# Fitting a nanobody to a charged face of a serine protease

How do you grip a protein surface where charged and oily side chains sit side by side? Our site, on a serine protease from Myxococcota, is a set of strands and loops that mixes arginine, lysine and glutamate with valine, leucine and tyrosine. Covering the oily parts pushes water aside, but any charge covered along with them needs a new partner.

The target sequence, which may be a single domain of the protease: MPVTVDNSGDIETFCQNSPVSVGDPIRLVFRAYEEATAPFNVRIRSPGGKVIFERVLRELPTGQPQSAPAVEFSASAAGEYRLEIKQLYGKQRGEAVLHVRLS

The starting nanobody: QVQLQESGGGLVQAGGSLRLSCAASGGTDPIRIMAWFRQAPGKAREFAAGIEWSGGTTDYEDSVKGRFTISRDNAKNTMYLQMNSLKPEDTAVYYCAALDWLVEEDLFHEDVFDYWGKGTQVTVSS

Folding the sequences together gives this model.
Amino acid sequence: MPVTVDNSGDIETFCQNSPVSVGDPIRLVFRAYEEATAPFNVRIRSPGGKVIFERVLRELPTGQPQSAPAVEFSASAAGEYRLEIKQLYGKQRGEAVLHVRLS
Amino acid sequence: QVQLQESGGGLVQAGGSLRLSCAASGGTDPIRIMAWFRQAPGKAREFAAGIEWSGGTTDYEDSVKGRFTISRDNAKNTMYLQMNSLKPEDTAVYYCAALDWLVEEDLFHEDVFDYWGKGTQVTVSS
């Protein structure tokens, strides 16, 4: 399941496990500016526009390929998933479009 | 983009009452918290009252507790502030604030809110 990510803003999203194996969740990590402080709020919208994932991240994630994923979610359909992440007590935020294809 | 419109401000004698309204429009996500902040002349803007939208949990700054009541109408996407027993110290611009993001605690800190109204003046004469 190929997943490509188009980023904008201060915080970048990376997919650790593209192409995603059948039965596995999509695994995401984030990179924020060094001075950014947790917590961060994350939400993901399905291609239909509904919020399908929401979480407060209490620690600052790193965007390195070997880092543990900060977010895992399962995509039930192909399409464009829209991710938003914002710093709760600060100005940093990011947006990403996750292009998910079934084959 | 959530847009917030306050109304109901005005001039009132001490001991009187006013009801403020804040209508929310234009957003794609459900509002999660809303609050009233107020700024007296020459002072910092401060929290007055807040409401968690889904559960209806409220919080109040100590000086307004028992006199002010915050409420909501989900169908109209509107928050209200009933202000009773008004004092000259309540004179301020009252701002509506909102957030459409998950919160895990009742957080009414000014920095949390993404959306702000233009404010409505409340003046309490002695």
């Amino acid at each position: 399941m190929p997943v490509t990510v188009d980023n904008s803003g201060d915080i970048e999203t990376f997919c650790q496990n593209s192409p995603v194996s059948v039965g596995d969740p999509i695994r995401l990590v984030f990179r924020a500016y060094e001075e950014a402080t947790a917590p961060f709020n994350v939400r993901i919208r399905s291609p239909g526009g509904k919020v399908i994932f929401e979480r407060v991240l209490r620690e600052l994630p790193t965007g390195q390929p070997q880092s543990a994923p900060a977010v895992e979610f399962s995509a039930s359909a192909a399409g464009e998933y829209r991710l938003e992440i914002k710093q709760l007590y600060g100005k940093q935020r990011g947006e990403a479009v996750l292009h998910v294809r079934l084959s | 983009q959530v847009q917030l419109q306050e109304s109901g401000g005005g001039l009132v004698q001490a001991g009187g009452s006013l009801r403020l309204s804040c209508a929310a429009s234009g957003g794609t996500d459900p509002i999660r918290i809303m609050a009233w902040f107020r700024q007296a002349p020459g002072k910092a803007r401060e929290f007055a009252a807040g409401i968690e939208w889904s559960g209806g949990t409220t919080d109040y700054e100590d000086s307004v507790k028992g006199r002010f009541t915050i409420s909501r109408d989900n169908a109209k996407n509107t928050m209200y502030l009933q202000m009773n027993s008004l004092k000259p110290e309540d004179t301020a611009v009252y701002y509506c604030a909102a957030l459409d993001w998950l919160v895990e605690e009742d957080l009414f800190h000014e920095d949390v809110f993404d959306y702000w109204g233009k404010g409505t003046q409340v003046t309490v004469s002695s």

All the structures and outcomes here are computational predictions, judged at the interface, and none is a measurement. Numbering runs sequentially along each chain, without an antibody scheme.

The binder approaches mainly through its CDR3 loop, with CDR1 alongside. Each candidate carries binder mutations and is compared with the parent sequence, meaning the best design so far.

## CDR3 across the strands

We begin with L99→F + D114→L. Binder L99 grazes target K86, while D114 forms salt bridges with target K86 and R93. Our model suggests that the pair hinders recognition of the target. F99 now rests against target K86 and L88, and L114 against K86, but the extra packing probably cannot repay the lost salt bridges.

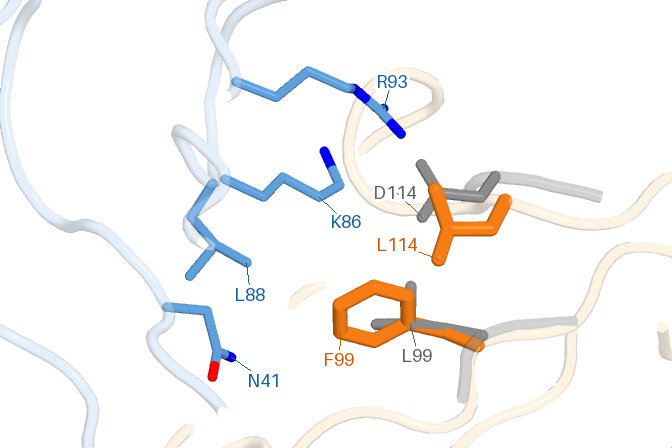
D114→L and L99→F near target K86, L88 and R93, with old side chains in gray, new ones in orange and target residues in blue. These views use one predicted model apiece and draw its polar contacts as dashes; a bond that most other predictions lack is treated as absent in the text.

Next comes W101→N + E104→K. The tryptophan spreads over target N41, V42, R43, E84 and K86; the glutamate touches target V56 and pairs with R58. With these mutations, the predicted association deteriorates sharply, and the binder has no reliable placement. Losing a broad ring and putting a positive charge beside an arginine could each be responsible.

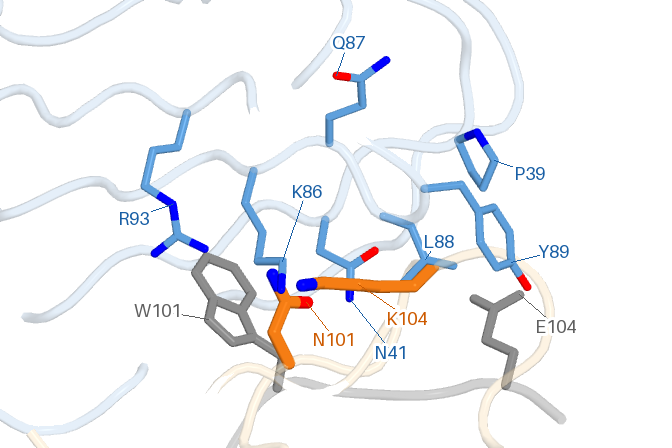
W101→N and E104→K, laid onto the parent's pose, near target N41, K86, L88 and Y89.

Now consider L102→I + L107→P. L102 lies against target E54 and V56, with backbone hydrogen bonds to N41 and E54, while L107 brushes target Y89. The predicted result is essentially no net effect on binding. I102 keeps the N41 bond and covers target E54, R55 and V56. P107 makes no lasting contact, but binder H109 settles against Y89. Isoleucine seems a fair substitute, being similarly sized and oily. The parent stays.

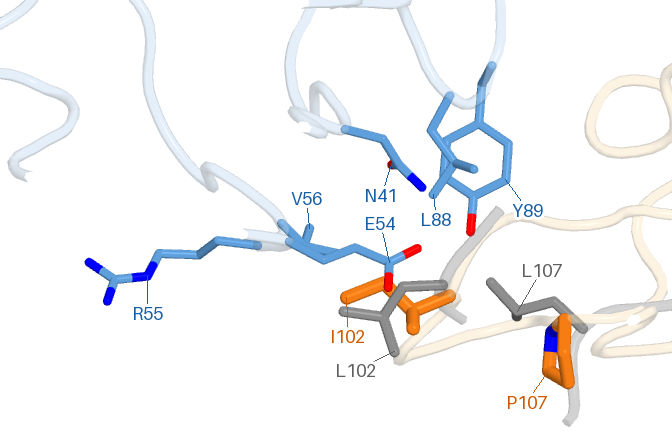
L102→I and L107→P with target N41, E54, R55, V56, L88 and Y89.

## The rim and the center

Take T28→R + E52→R + T57→S + D111→E. T28, in CDR1, skims target R45, D111 skims target L88, and the CDR2 residues E52 and T57 stand clear. This candidate's modelled interaction gains strength over the parent's, so all four mutations carry forward. R28 lies against R45 despite their like charges, E111 lightly reaches target L88, Y89 and G90, and binder H109 meets Y89. CDR2 still stands clear. Added contact at the rim may help, though no single mutation can take the credit.

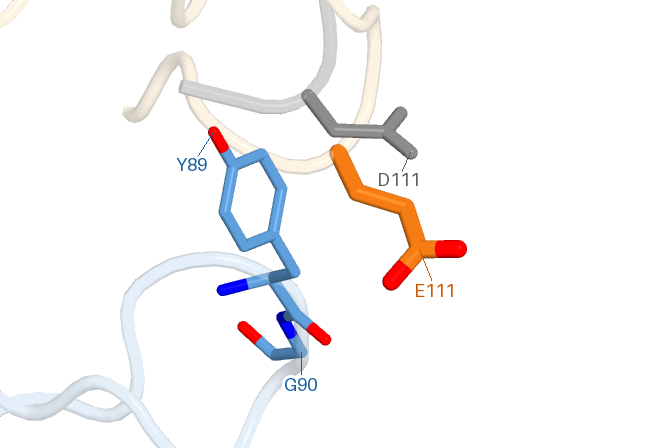
D111→E beside target Y89 and G90.

We turn to R28→D + L102→T + L107→F + V112→I. In this parent, R28 meets target R45, L102 covers target E54 and V56, L107 leans on target L88 and Y89, and V112 on Y89. These mutations are expected to weaken the complex greatly. No dependable pose emerges, so we cannot trace the cause, though threonine offers less oily surface than leucine at 102.

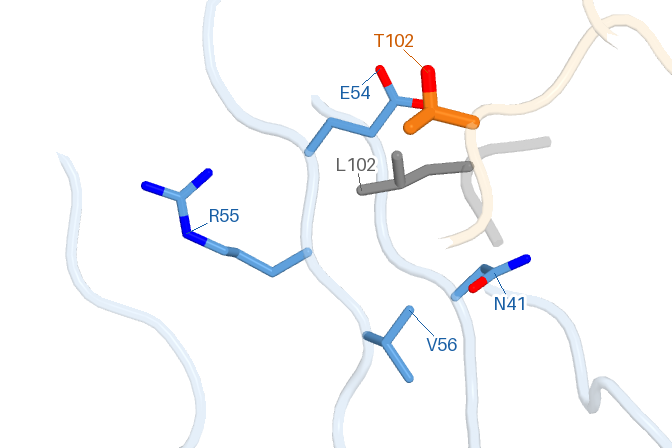
L102→T with target N41, E54, R55 and V56.

In W101→Q + L102→D + E111→T + D114→S, the first two residues cover the target's strands, E111 grazes its L88–G90 loop, and D114 pairs with its K86 and R93. Predicted binding drops steeply, and the model cannot dock the binder with confidence. Plausibly, too much packing and charge pairing go at once, and D102 would also face the negative target E54.

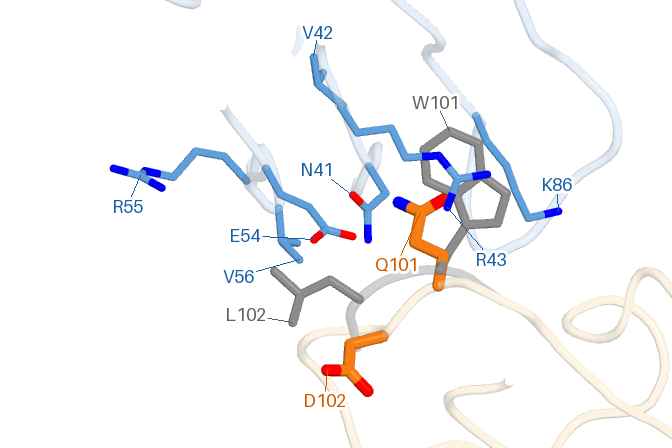
W101→Q and L102→D, laid onto the parent's pose, near target N41, V42, R43, E54 and V56.

What about D100→W + D106→E? Both aspartates make backbone hydrogen bonds, D100 to target R43 and D106 to target Y89. Our model suggests that recognition suffers badly, and it finds no trustworthy pose. Backbone bonds depend on loop shape, which a bulky ring or a longer acid might disturb.

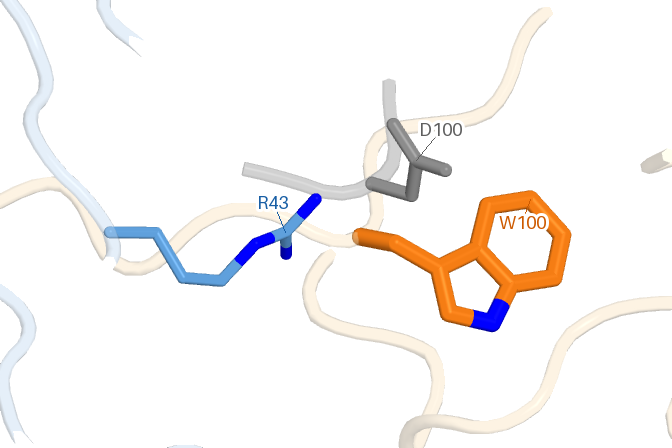
D100→W beside target R43.

Then we have D29→G + W101→L + D106→Y + D114→N. D29 pairs with target R43 and R45, D114 with target K86 and R93, W101 spans the strands, and D106 bonds to target Y89. The modelled association deteriorates severely, leaving the binder's position uncertain. Stripping acids from a basic surface while shrinking the tryptophan is a likely explanation.

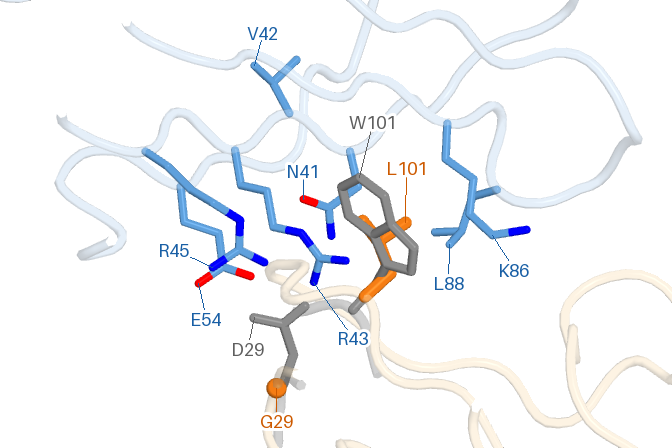
W101→L and D29→G, laid onto the parent's pose, near target N41, V42, R43, R45 and K86.

The binder is next changed by R28→Q + D29→G + L102→S + L107→V. These positions contact target R45, the R43/R45 pair, E54/V56 and L88/Y89, respectively. What follows in the prediction is a large impairment, without a credible pose. Every side chain shrinks, so contact may be lost in several places together.

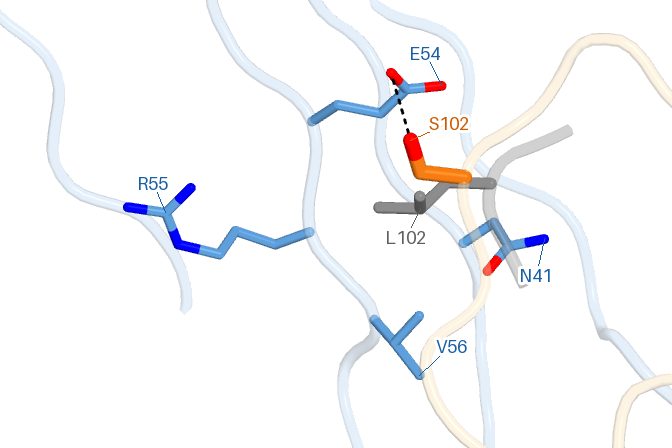
L102→S with target N41, E54, R55 and V56.

## Side-chain shape along the edges

L99→I + L107→I alters only branching. L99 grazes target K86, and L107 sits against target L88 and Y89. The computed interaction loses strength against the parent's. I99 still grazes K86, but I107 only brushes its partners, which suggests that branching nearer the backbone fits this loop less well.

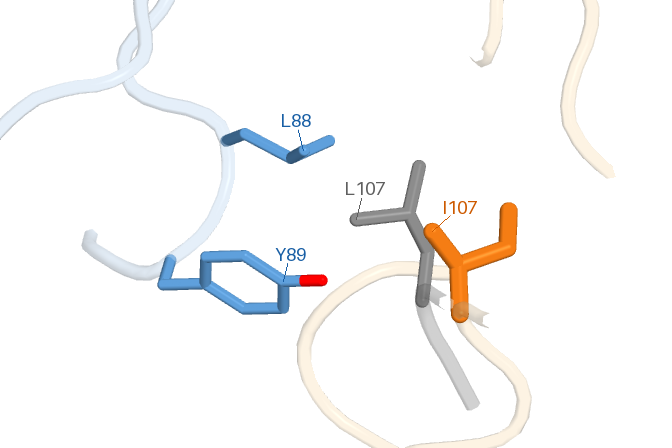
L107→I beside target L88 and Y89.

D29→Y + L102→Y replaces the acid paired with target R43 and R45, which also lies near target E84, and the leucine over target E54 and V56. The pair is expected to weaken the complex. Y29 touches target R43, R45, V51 and E84, hydrogen bonding to R45 and E84, while Y102 keeps only the backbone bond to target N41. Those new contacts apparently do not offset the lost salt bridges and leucine packing.

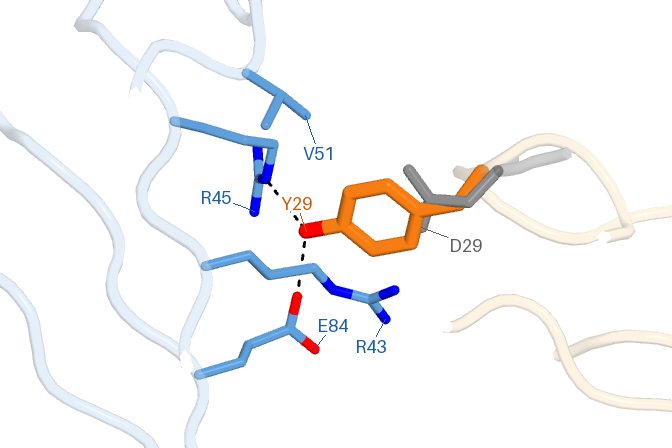
D29→Y among target R43, R45, V51 and E84.

Now I33→A + L107→P. I33, in CDR1, stays off the target, and L107 rests on target L88 and Y89. Predicted binding goes up greatly, and this becomes the parent sequence. P107 makes a backbone hydrogen bond to Y89, and binder D106 now pairs with target R58 and touches L88, although L102 loses its bond to target E54. A33 makes no contact. Proline may stiffen a useful loop shape, but the earlier candidate carrying it only tied, so its neighbors, perhaps including A33, seem to matter.

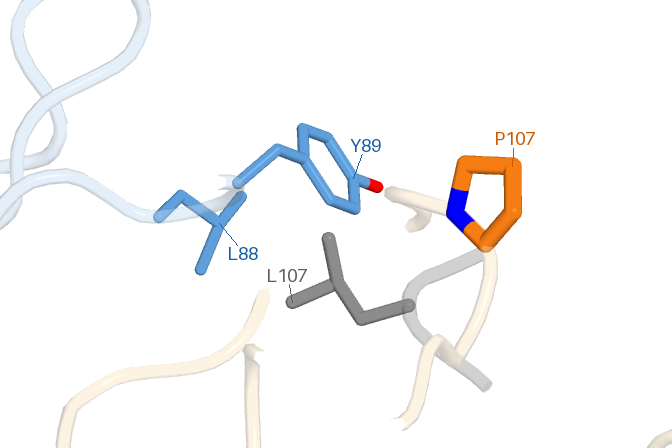
L107→P beside target L88 and Y89.

With G55→S + L99→T, we change a CDR2 glycine clear of the target and the leucine grazing target K86. Our model suggests that this enhances recognition, and both mutations are kept. Neither new residue holds a contact. Binder E111 settles against target G90, while V112 comes away from target L88 and Y89. These shifts do not clearly explain the gain.

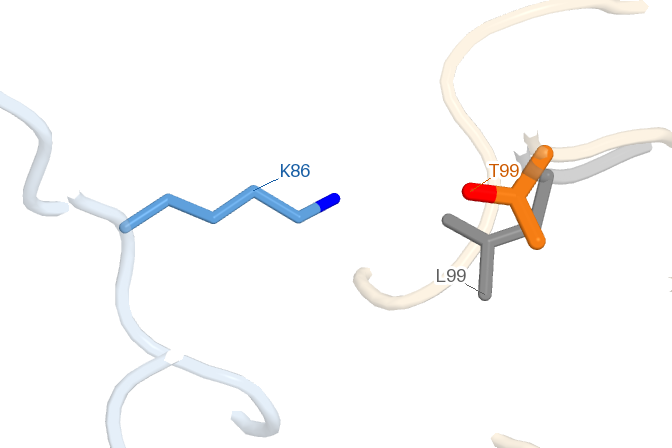
L99→T near target K86.

## Around target R58 and the L88–G90 loop

Consider R28→Q + D106→S + V112→I + D114→Q. R28 touches target R45, D106 engages target R58 and L88, V112 bonds through its backbone to target K86, and D114 pairs with K86 and R93. The predicted association deteriorates greatly. Q28 and Q114 lose contact, S106 just skims target L88 and Y89, I112 leans on Y89, and binder E111 leaves G90. The missing salt bridges are the likeliest cost.

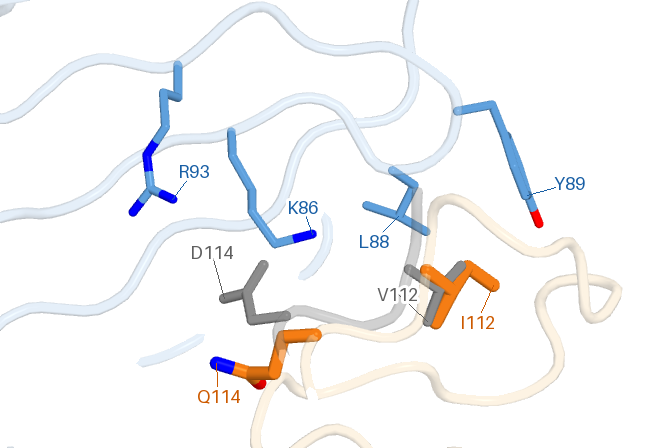
V112→I and D114→Q with target K86, L88, Y89 and R93.

A33→I + D106→N restores the isoleucine at a position off the target and neutralizes the acid engaging target R58 and L88. A large impairment is predicted. I33 stays clear, N106 takes up a backbone bond to target Y89, and P107 loses its own. Binder E105 pairs with R58 instead, and V103 and V112 reach L88, while L102 leaves target R55. The loop seems to rearrange unfavorably, and either mutation could drive that.

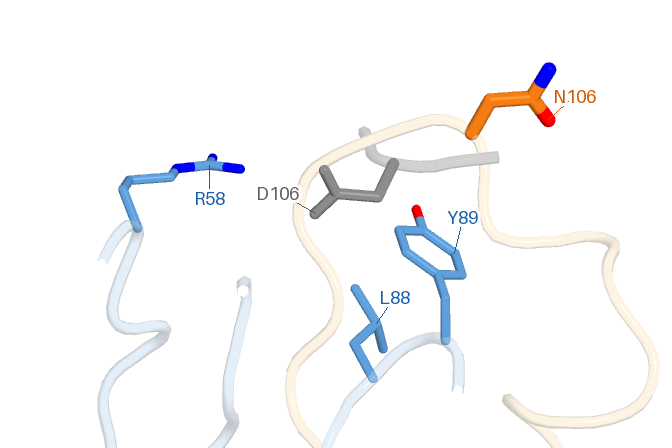
D106→N with target R58, L88 and Y89.

E104→F + D106→L replaces both acids paired with target R58, which also touch target V56 and L88, respectively. The modelled interaction is far weaker than the parent's. F104 and L106 keep those oily contacts, and binder V112 gains L88 and Y89 as L102 leaves target R55, but both salt bridges vanish. Packing seems a poor substitute for charge here.

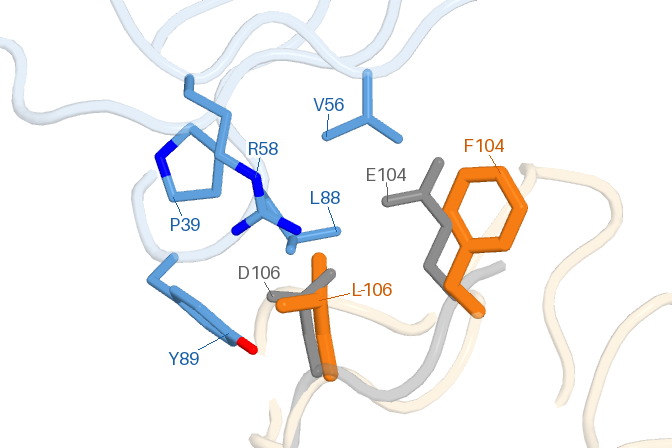
D106→L and E104→F with target V56, R58, L88 and Y89.

Next is R28→E + D106→K + P107→L + V112→I. R28 meets target R45, D106 meets target R58 and L88, and the backbones of P107 and V112 bond to target Y89 and K86. We expect a much weaker complex. E28 and K106 hold no contact, L107 merely brushes Y89, and binder E111 leaves G90, though I112 keeps the K86 bond. R58 probably repels the lysine, and the loop may miss its proline.

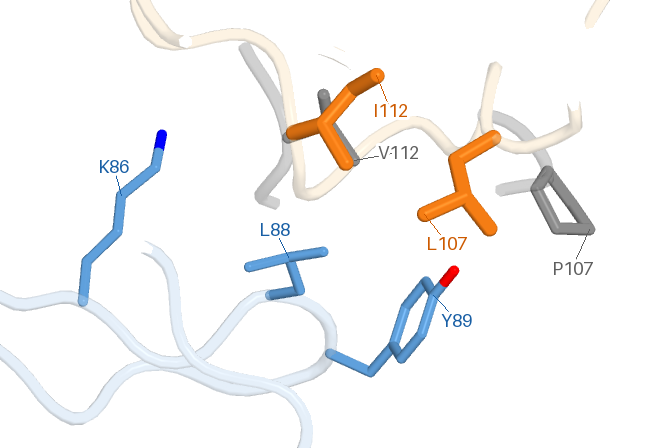
V112→I and P107→L with target K86, L88 and Y89.

In L102→F + E111→R, the leucine bonds to target N41 and covers E54 and R55, while the glutamate rests on target G90. Predicted binding goes down. F102 keeps the bond and covers E54 and V56. R111 reaches target Y89, G90 and K91, and binder V112 touches Y89. Repulsion from K91 may outweigh the added contact, or the ring may fit less well.

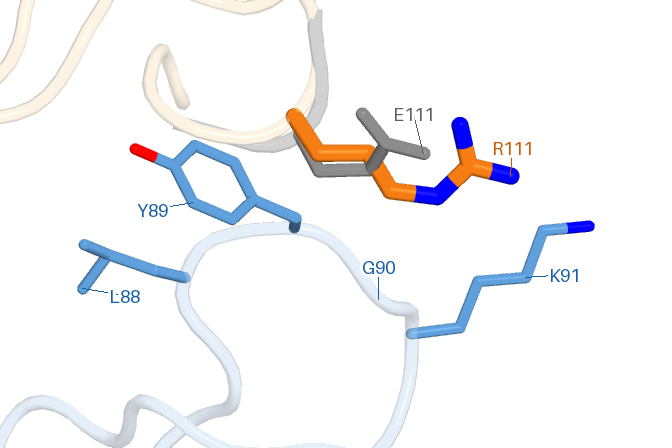
E111→R with target L88, Y89, G90 and K91.

## What this surface asks of a binder

The best design carries T28→R + I33→A + E52→R + G55→S + T57→S + L99→T + L107→P + D111→E. It is predicted to bind far better than the start, with a confidently modelled interface.

Its sequence: QVQLQESGGGLVQAGGSLRLSCAASGGRDPIRAMAWFRQAPGKAREFAAGIRWSSGSTDYEDSVKGRFTISRDNAKNTMYLQMNSLKPEDTAVYYCAATDWLVEEDPFHEEVFDYWGKGTQVTVSS

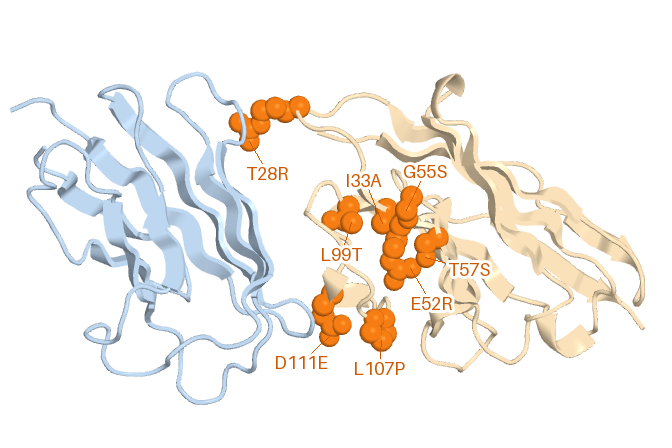
The final complex, with the target in pale blue, the binder in pale orange and side chains that differ from the start as orange spheres.

The predictions favor a binder that answers the target's charges: D29 for target R45, D100 for R43, E104 and D106 for R58, D114 for K86 and R93, and R32 for E54. Between these, they favor a broad aromatic ring at binder 101 and a medium-sized aliphatic side chain at 102. At the target's L88–G90 loop, they favor the binder's P107, H109 and E111, in a design with alanine at 33.

They disfavor trading the acids for neutral or positive residues, shrinking W101, and putting polar or aromatic side chains at 102. Because the mutations come in groups, these preferences are inferences, but they share a theme: on this surface, extra packing is not predicted to repay a lost salt bridge.